The target was the pyrroloquinoline quinone biosynthesis peptide chaperone PqqD from Myxococcia.

Target sequence: MGCATVRPRHDRALLEGRSVSDDARRPVLARRARLRWDAARSRHVVVVPEGVLALTEEGAEITALLDGQRSLRAVIDAVAGAHPEAPRELVEADVREFVQRLVERGYVTLEAP

Starting minibinder sequence: MKESKFGKEEIIPIEDLEKELEEKYKELSEEQKKKYEKEKEKAENGDDDDKALYLDYILSLLQANGKIKKFNR

The predicted pose of the binder on its target:
Amino acid sequence: MGCATVRPRHDRALLEGRSVSDDARRPVLARRARLRWDAARSRHVVVVPEGVLALTEEGAEITALLDGQRSLRAVIDAVAGAHPEAPRELVEADVREFVQRLVERGYVTLEAP
Amino acid sequence: MKESKFGKEEIIPIEDLEKELEEKYKELSEEQKKKYEKEKEKAENGDDDDKALYLDYILSLLQANGKIKKFNR
């Protein structure tokens, strides 16, 4: 156990990717799922082979970040930063639940860092 | 347990979109009909990108000729 958590401890007794890899995975829309603009609803939808997933404004905001370029933690931080009026823990839970629903439906994959 | 701030997304099946468009087909211009049939054929023989473009075009046609029904049921 290091006295300083900055860096020497990680180098010497590096515990390992377990804590890094949980939120380090990169959510990305699956190939069969496409984010599109729906003019009738004035917001984005996800087009999938079985139809159209109509998103809320917040769902669209989250989905626009699911491009494989950032970790789930970075997605959460970005959405929470955009909604300072809401408690961060509520926003984090909502983002995780939304992403989880899309993963369960096969519309999002979680890629390794 | 906790209420979601963000609400929930909703699936609108392709069959419902096609049915609504068929009800309005005669209101489409000849250019719209031609493009719809082209995109439909591409989607039938195509990949997920072609299917996505077809669905996107159906949505645009429904907006141009009336609103897609709200899914409040």

All structures and effects on binding were predicted computationally rather than measured.

The first design carried I68W, and computed binding was essentially unchanged. Ile68, in a binder loop, had only grazed the target's Arg41, and the larger tryptophan found no lasting partner. The starting sequence remained the baseline, the best design so far and the one on which new replacements were made.

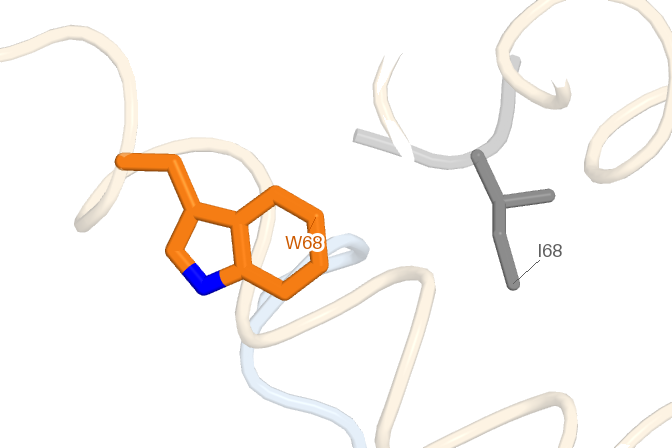
I68W with the old binder laid onto the new pose, the old side chain in gray and the new in orange; target residues, blue in close-ups, are too distant to appear here. These views use one predicted model apiece and draw its polar contacts as dashes; the text follows the consensus of the predictions, so the two can differ.

With K5H, computed binding stayed about level, and the baseline was kept. The binder's loop residue Lys5 had brushed the target's His83 and Glu85, whereas histidine rested against target Leu90. Exchanging these apparently peripheral contacts brought no net benefit.

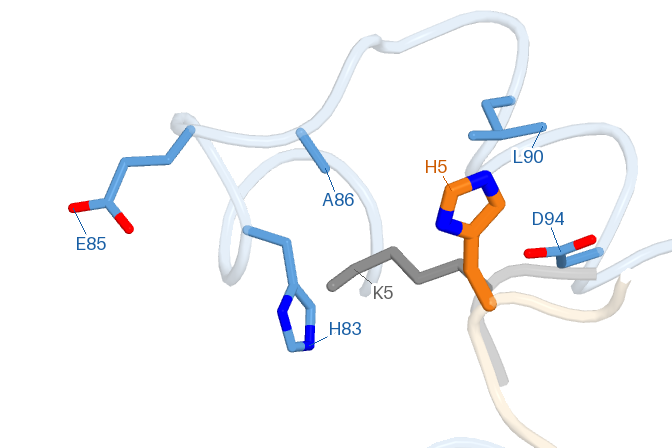
K5H with target His83, Glu85, Ala86, Leu90 and Asp94.

Computed binding went up sharply with L55A+K69I, which became the baseline. In the binder's third helix, Leu55 had lain against target Val47 and Gly51, and alanine kept only Gly51. Binder Ile14 and Leu17 now also reached that glycine, and binder Phe6 met target Val91. A smaller side chain may have let the binder settle closer around the glycine. Binder loop position 69 had no steady contact before or after, although the two replacements were not tested apart.

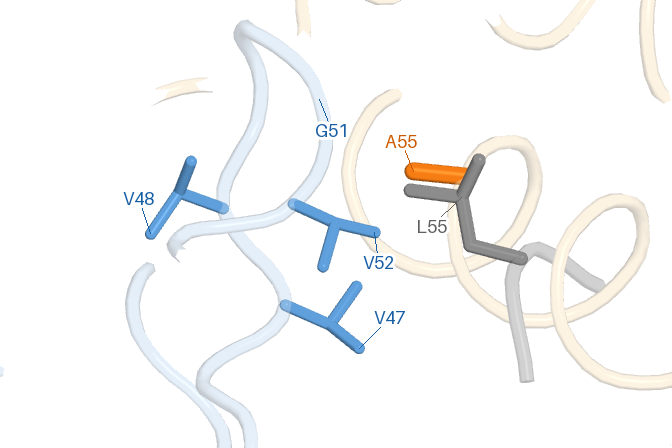
L55A with target Val47, Val48, Gly51 and Val52.

The replacement I11L sent computed binding up and was carried forward. In the binder's first strand, Ile11 had contacted only target Leu53, while leucine reached Glu50 and Gly51 as well. Moving the side-chain branch one carbon away from the backbone probably gave a better fit to this surface with the same nonpolar chemistry. The gain came despite a lost contact between binder Leu59 and target Val52.

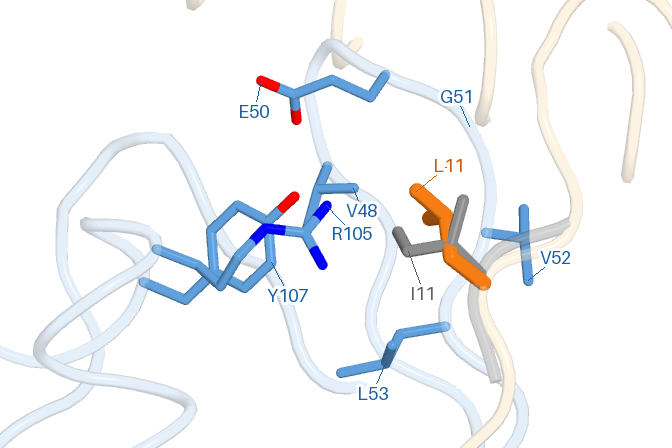
I11L with target Val48, Glu50, Gly51, Val52, Leu53, Arg105 and Tyr107.

For D48Y+K67E, computed binding went down, and the pair was discarded. Asp48, in the binder's third helix, had formed a salt bridge with target Arg32 and leaned on Pro49, whereas tyrosine only skimmed both. Binder loop position 67 made no steady contact as either residue. The loss at Arg32 and Pro49 was a plausible cause, but an effect of the charge reversal could not be excluded.

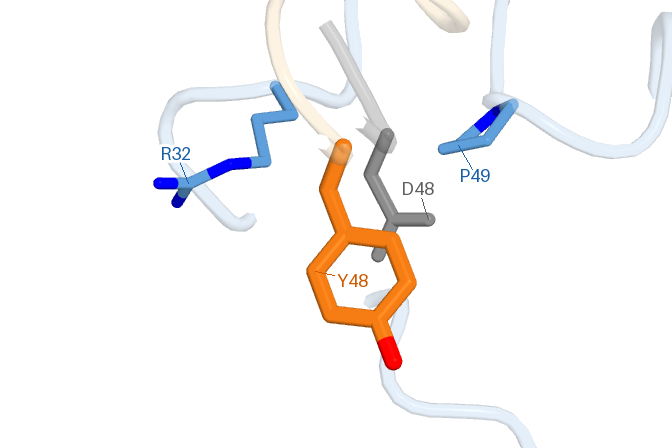
D48Y beside target Arg32 and Pro49.

The design E9V+D56Y took computed binding far down and was rejected. In the binder loop, valine kept the contacts of Glu9 with target Leu53, Leu55 and Phe98 but lost its salt bridge to Arg101. In the third helix, tyrosine lay against target Arg36 and Val47, replacing the salt bridge from Asp56 to that arginine. Backbone hydrogen bonds from the binder loop to target Thr56 and Asp94 also disappeared. Uncharged contacts seemed a poor substitute for the two charge pairs.

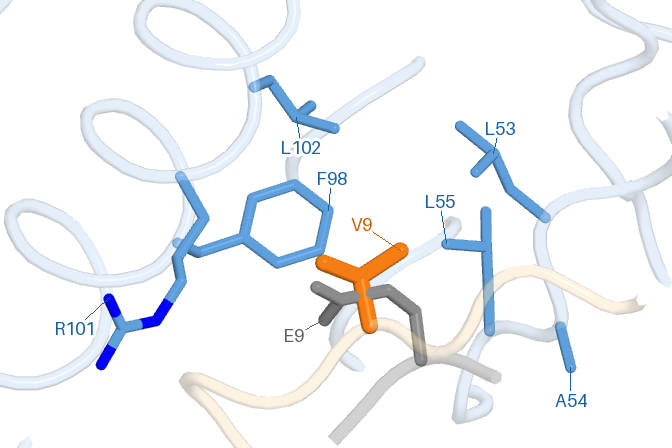
E9V with target Leu53, Ala54, Leu55, Phe98, Arg101 and Leu102.

With L11Y+I12L in the binder's first strand, computed binding went down steeply, so neither was retained. Tyr11 hydrogen-bonded to the backbone of target Glu50 but gave up Gly51. Leu12 preserved the backbone pairing with target Val52 and added side-chain contacts with it and Arg41. Nearby, binder Phe6 lost its hydrogen bond to target Thr56, and binder Glu9 parted from target Leu55, suggesting that the altered strand displaced the preceding loop.

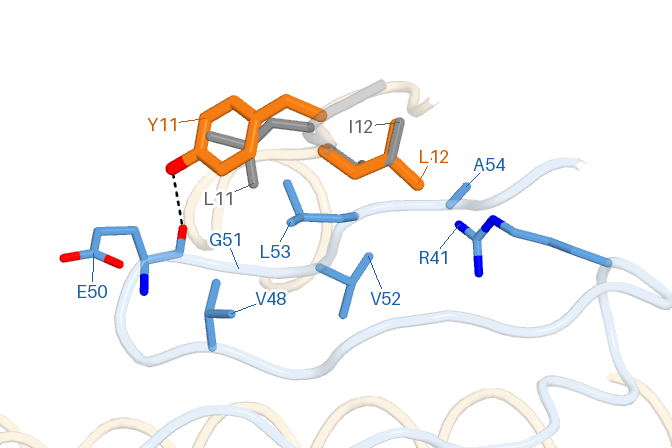
L11Y+I12L with target Arg41, Val48 and Glu50 through Ala54.

D48A left computed binding about where it was and was not adopted. Alanine lost the salt bridge to target Arg32 but still sat against Arg32 and Pro49, and binder Asp56 gained a contact with target Val47. The charge at binder position 48 thus appeared dispensable. The earlier decline with D48Y+K67E more likely reflected the fit of tyrosine or the accompanying replacement.

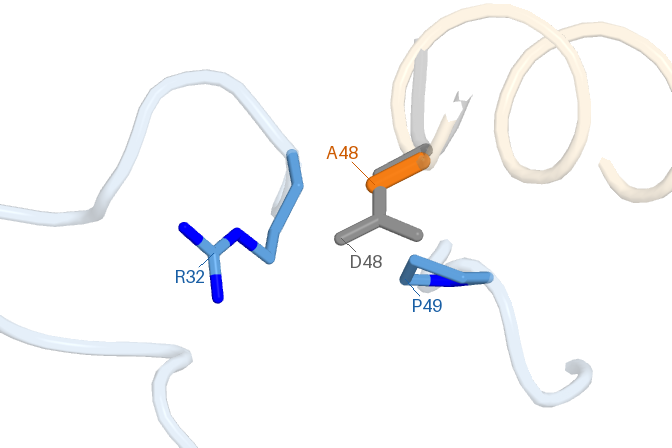
D48A beside target Arg32 and Pro49.

Computed binding hardly moved with Q63S+K70Q, and the baseline stood. Glutamine and serine at position 63, in the binder's third helix, both made only glancing contact with target Trp37, Asp38 and Ala39. Binder loop position 70 had no stable partner in either form, so little was at stake at either site.

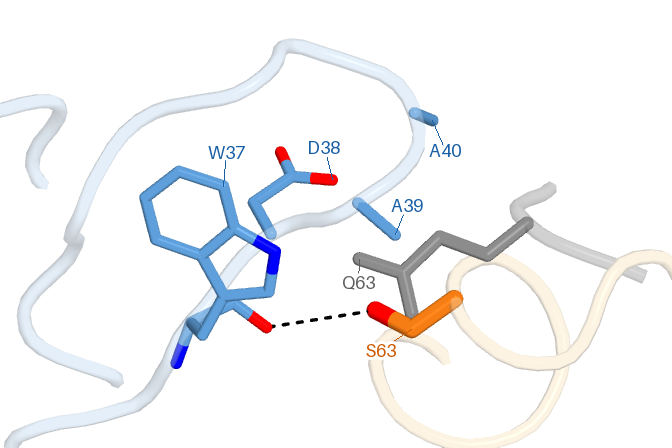
Q63S with target Trp37, Asp38, Ala39 and Ala40.

The pair I12L+I14H made no appreciable difference to computed binding and was set aside. Binder positions 12 and 14 kept their backbone hydrogen bonds to target Val52 and Glu50, respectively. His14, in the first helix, traded isoleucine's contact with target Gly51 for a hydrogen bond to the Pro49 backbone. The tolerance of Leu12 here pointed to Tyr11 as the likelier problem in L11Y+I12L.

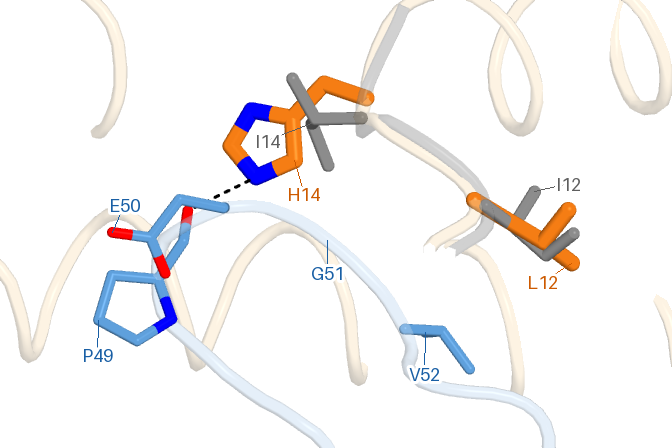
I12L+I14H with target Pro49, Glu50, Gly51 and Val52.

After K5P+F71W, computed binding was much the same, and neither replacement was kept. Binder Lys5 had touched target Leu90 and made a backbone hydrogen bond to Asp94. Proline, which has no amide hydrogen to donate, only brushed target Glu58 and Asp94, and binder Phe6 also lost its bond to Asp94. These bonds therefore seemed expendable. Binder loop position 71 had no persistent contact with either ring.

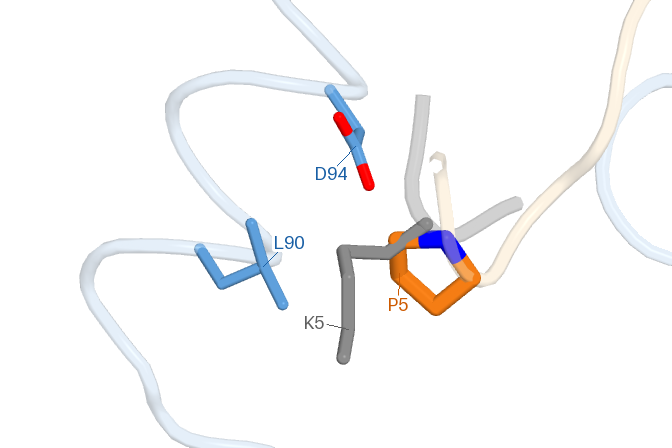
K5P near target Leu90 and Asp94.

E9Y+K51W drove computed binding down markedly and was dropped. Binder Tyr9 lay among target Leu53, Phe98 and Leu102 but lacked glutamate's salt bridge to Arg101, and the loop's backbone bonds to target Thr56 and Asp94 were lost. In the binder's third helix, Trp51 rested on target Pro49 as lysine had. Both designs that removed Glu9 had thus fared poorly, which suggested a need for its charge, although each carried a second replacement.

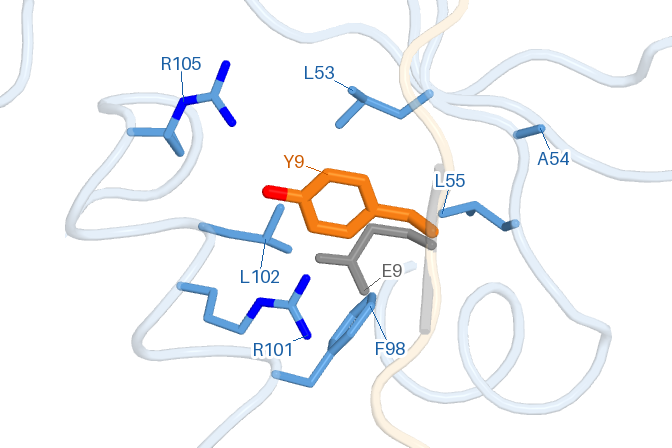
E9Y with target Leu53, Ala54, Leu55, Phe98, Arg101, Leu102 and Arg105.

In the design K51Y+I69W, computed binding went down by a wide margin, leaving the baseline in place. Local contacts did not explain this, since binder Tyr51 still met target Pro49 and binder position 69 remained without a steady partner. Farther away, binder Phe6 lost its hydrogen bond to target Thr56 and its contacts with Val79 and Val91, so the added bulk may have shifted the pose.

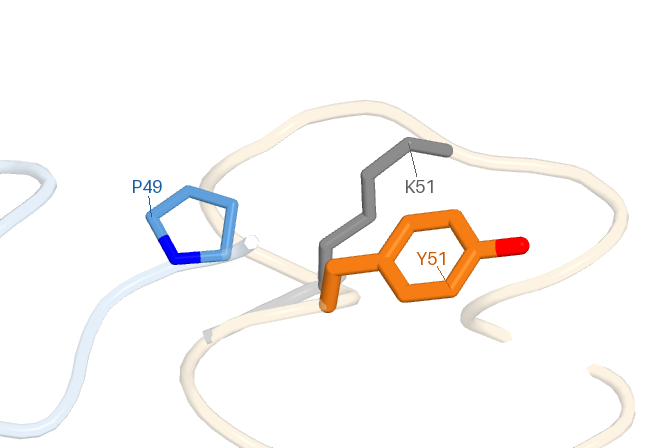
K51Y beside target Pro49.

Computed binding held roughly steady with K5R, which was not taken forward. Arginine preserved the charge but gave up lysine's interactions with target Leu90 and Asp94, merely grazing Ala86. Binder Phe6 also lost its contacts with target Val79 and Val91, which indicated that these contributed little.

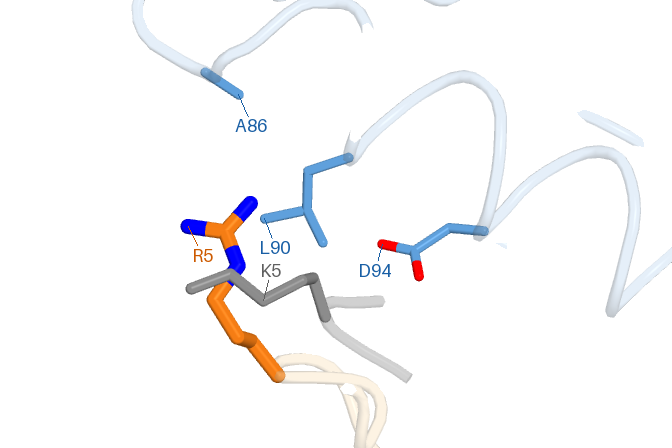
K5R near target Ala86, Leu90 and Asp94.

With L17M+L53S, computed binding went up, and this design became the baseline. Met17, in the binder's first helix, covered target Gly51 and Val52 just as leucine had. In the third helix, binder Leu53 had simply lain against target Arg34, whereas serine hydrogen-bonded to it. Binder Asp49 added a backbone hydrogen bond to the same arginine, and binder Asp56 reached target Val47. A small polar partner plausibly suited the guanidinium group better, though methionine's share of the gain was unresolved.

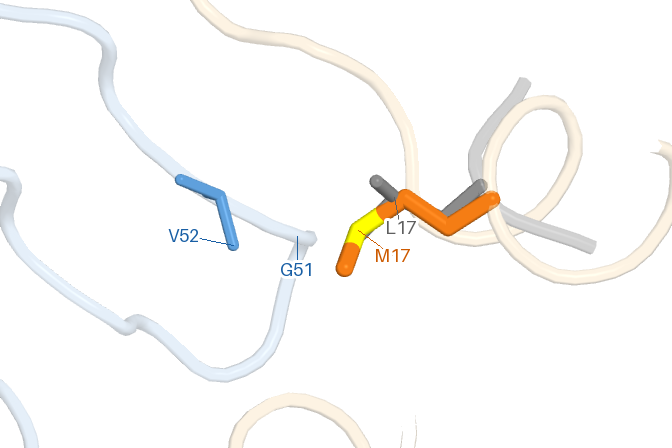
L17M with target Gly51 and Val52.

A52L+Q63N, both in the binder's third helix, produced no clear change in computed binding and was not retained. Leu52 pressed against target Arg32, Arg34, Val47 and Val48, which alanine had scarcely reached. Asn63 kept glutamine's hydrogen bond to target Asp38 and added one to the Ala40 backbone. These gains may have been offset as binder Glu9, Leu11 and Asp48 lost close contact with target Arg105, Gly51 and Arg32, respectively.

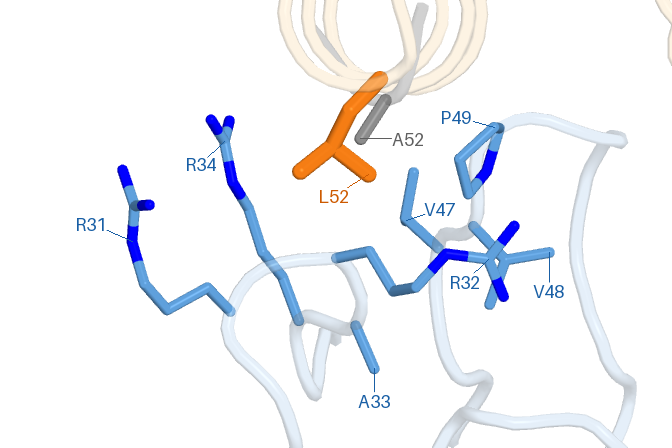
A52L with target Arg31 through Arg34 and Val47 through Pro49.

For E20L+A52L, computed binding was likewise flat, and the baseline was unchanged. Position 20, in the binder's first helix, had no steady target contact as either residue. Binder Leu52 again met target Arg32, Val47 and Val48, while binder Asp48 again lost its packing against Arg32. Enlarging position 52 appeared to redistribute contacts without improving the overall fit.

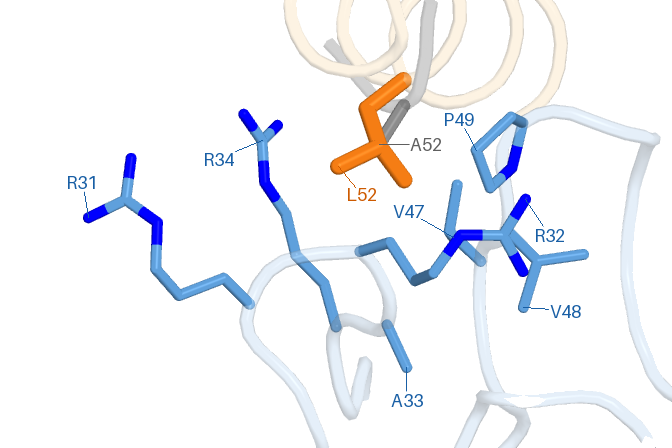
A52L, from E20L+A52L, with target Arg31 through Arg34 and Val47 through Pro49.

A55Y+I69E brought computed binding down heavily and was discarded. Binder Tyr55 spread over target Val47, Val48, Pro49 and Gly51 and hydrogen-bonded to the Pro49 backbone. However, binder Ile14 lost its backbone pairing with target Glu50, and binder Met17 left Gly51, as if the ring had wedged the surfaces apart. This agreed with the earlier gain when position 55 was made smaller. Binder Glu69 also lacked the backbone hydrogen bond that Ile69 had by then formed with target Arg41, so either replacement could have contributed.

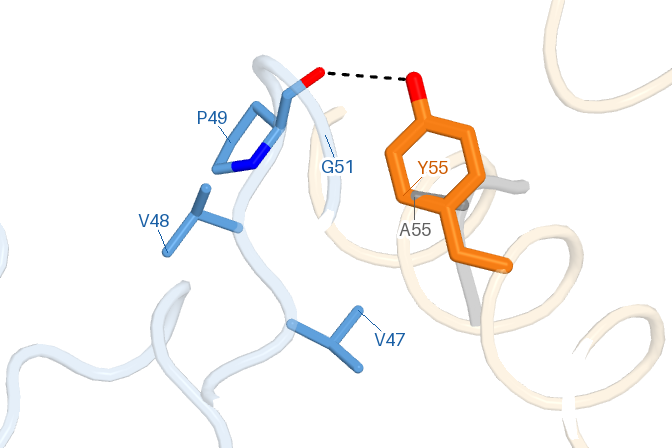
A55Y with target Val47, Val48, Pro49 and Gly51.

The replacement I68A had little effect on computed binding and was not kept. Neither side chain engaged the target steadily, consistent with the earlier tolerance of tryptophan in this binder loop.

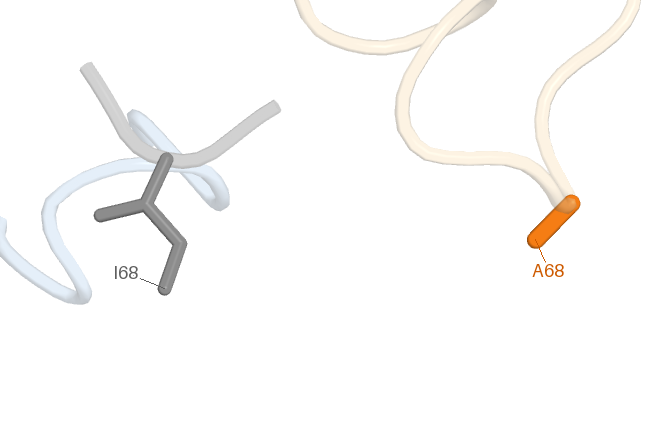
I68A with the old binder laid onto the new pose and no target residue near enough to be drawn.

The best design overall was I11L+L17M+L53S+L55A+K69I. Its computed binding was far above that of the starting sequence, and its interface was predicted with confidence.

Final sequence: MKESKFGKEELIPIEDMEKELEEKYKELSEEQKKKYEKEKEKAENGDDDDKASYADYILSLLQANGKIIKFNR

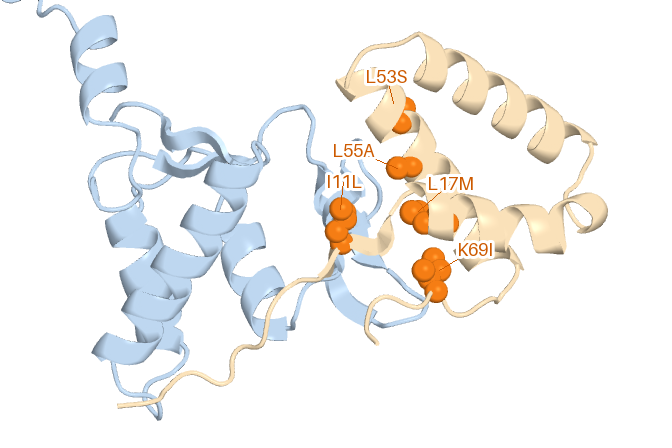
The final complex, with the target in pale blue, the binder in pale orange and side chains that differ from the start as orange spheres.

Taken together, the predictions favored a binder whose backbone at positions 10, 12 and 14 paired with target Ala54, Val52 and Glu50. Around target Gly51, they favored a close nonpolar fit, with leucine at binder position 11, methionine or leucine at 17 and a small residue such as alanine at 55. The target's arginines were best met by acidic or small polar groups: binder Glu9 for Arg101 and Arg105, and binder Asp49, Ser53 and Asp56 for the patch formed by Arg31, Arg34 and Arg36. Binder positions 5, 63 and 68 tolerated varied side chains, and position 48 accepted alanine. The predictions disfavored designs that removed the acids at binder positions 9 and 56 or placed aromatic rings at 11, 48, 51 or 55, even where new contacts formed, although each of these cautions rested on paired replacements.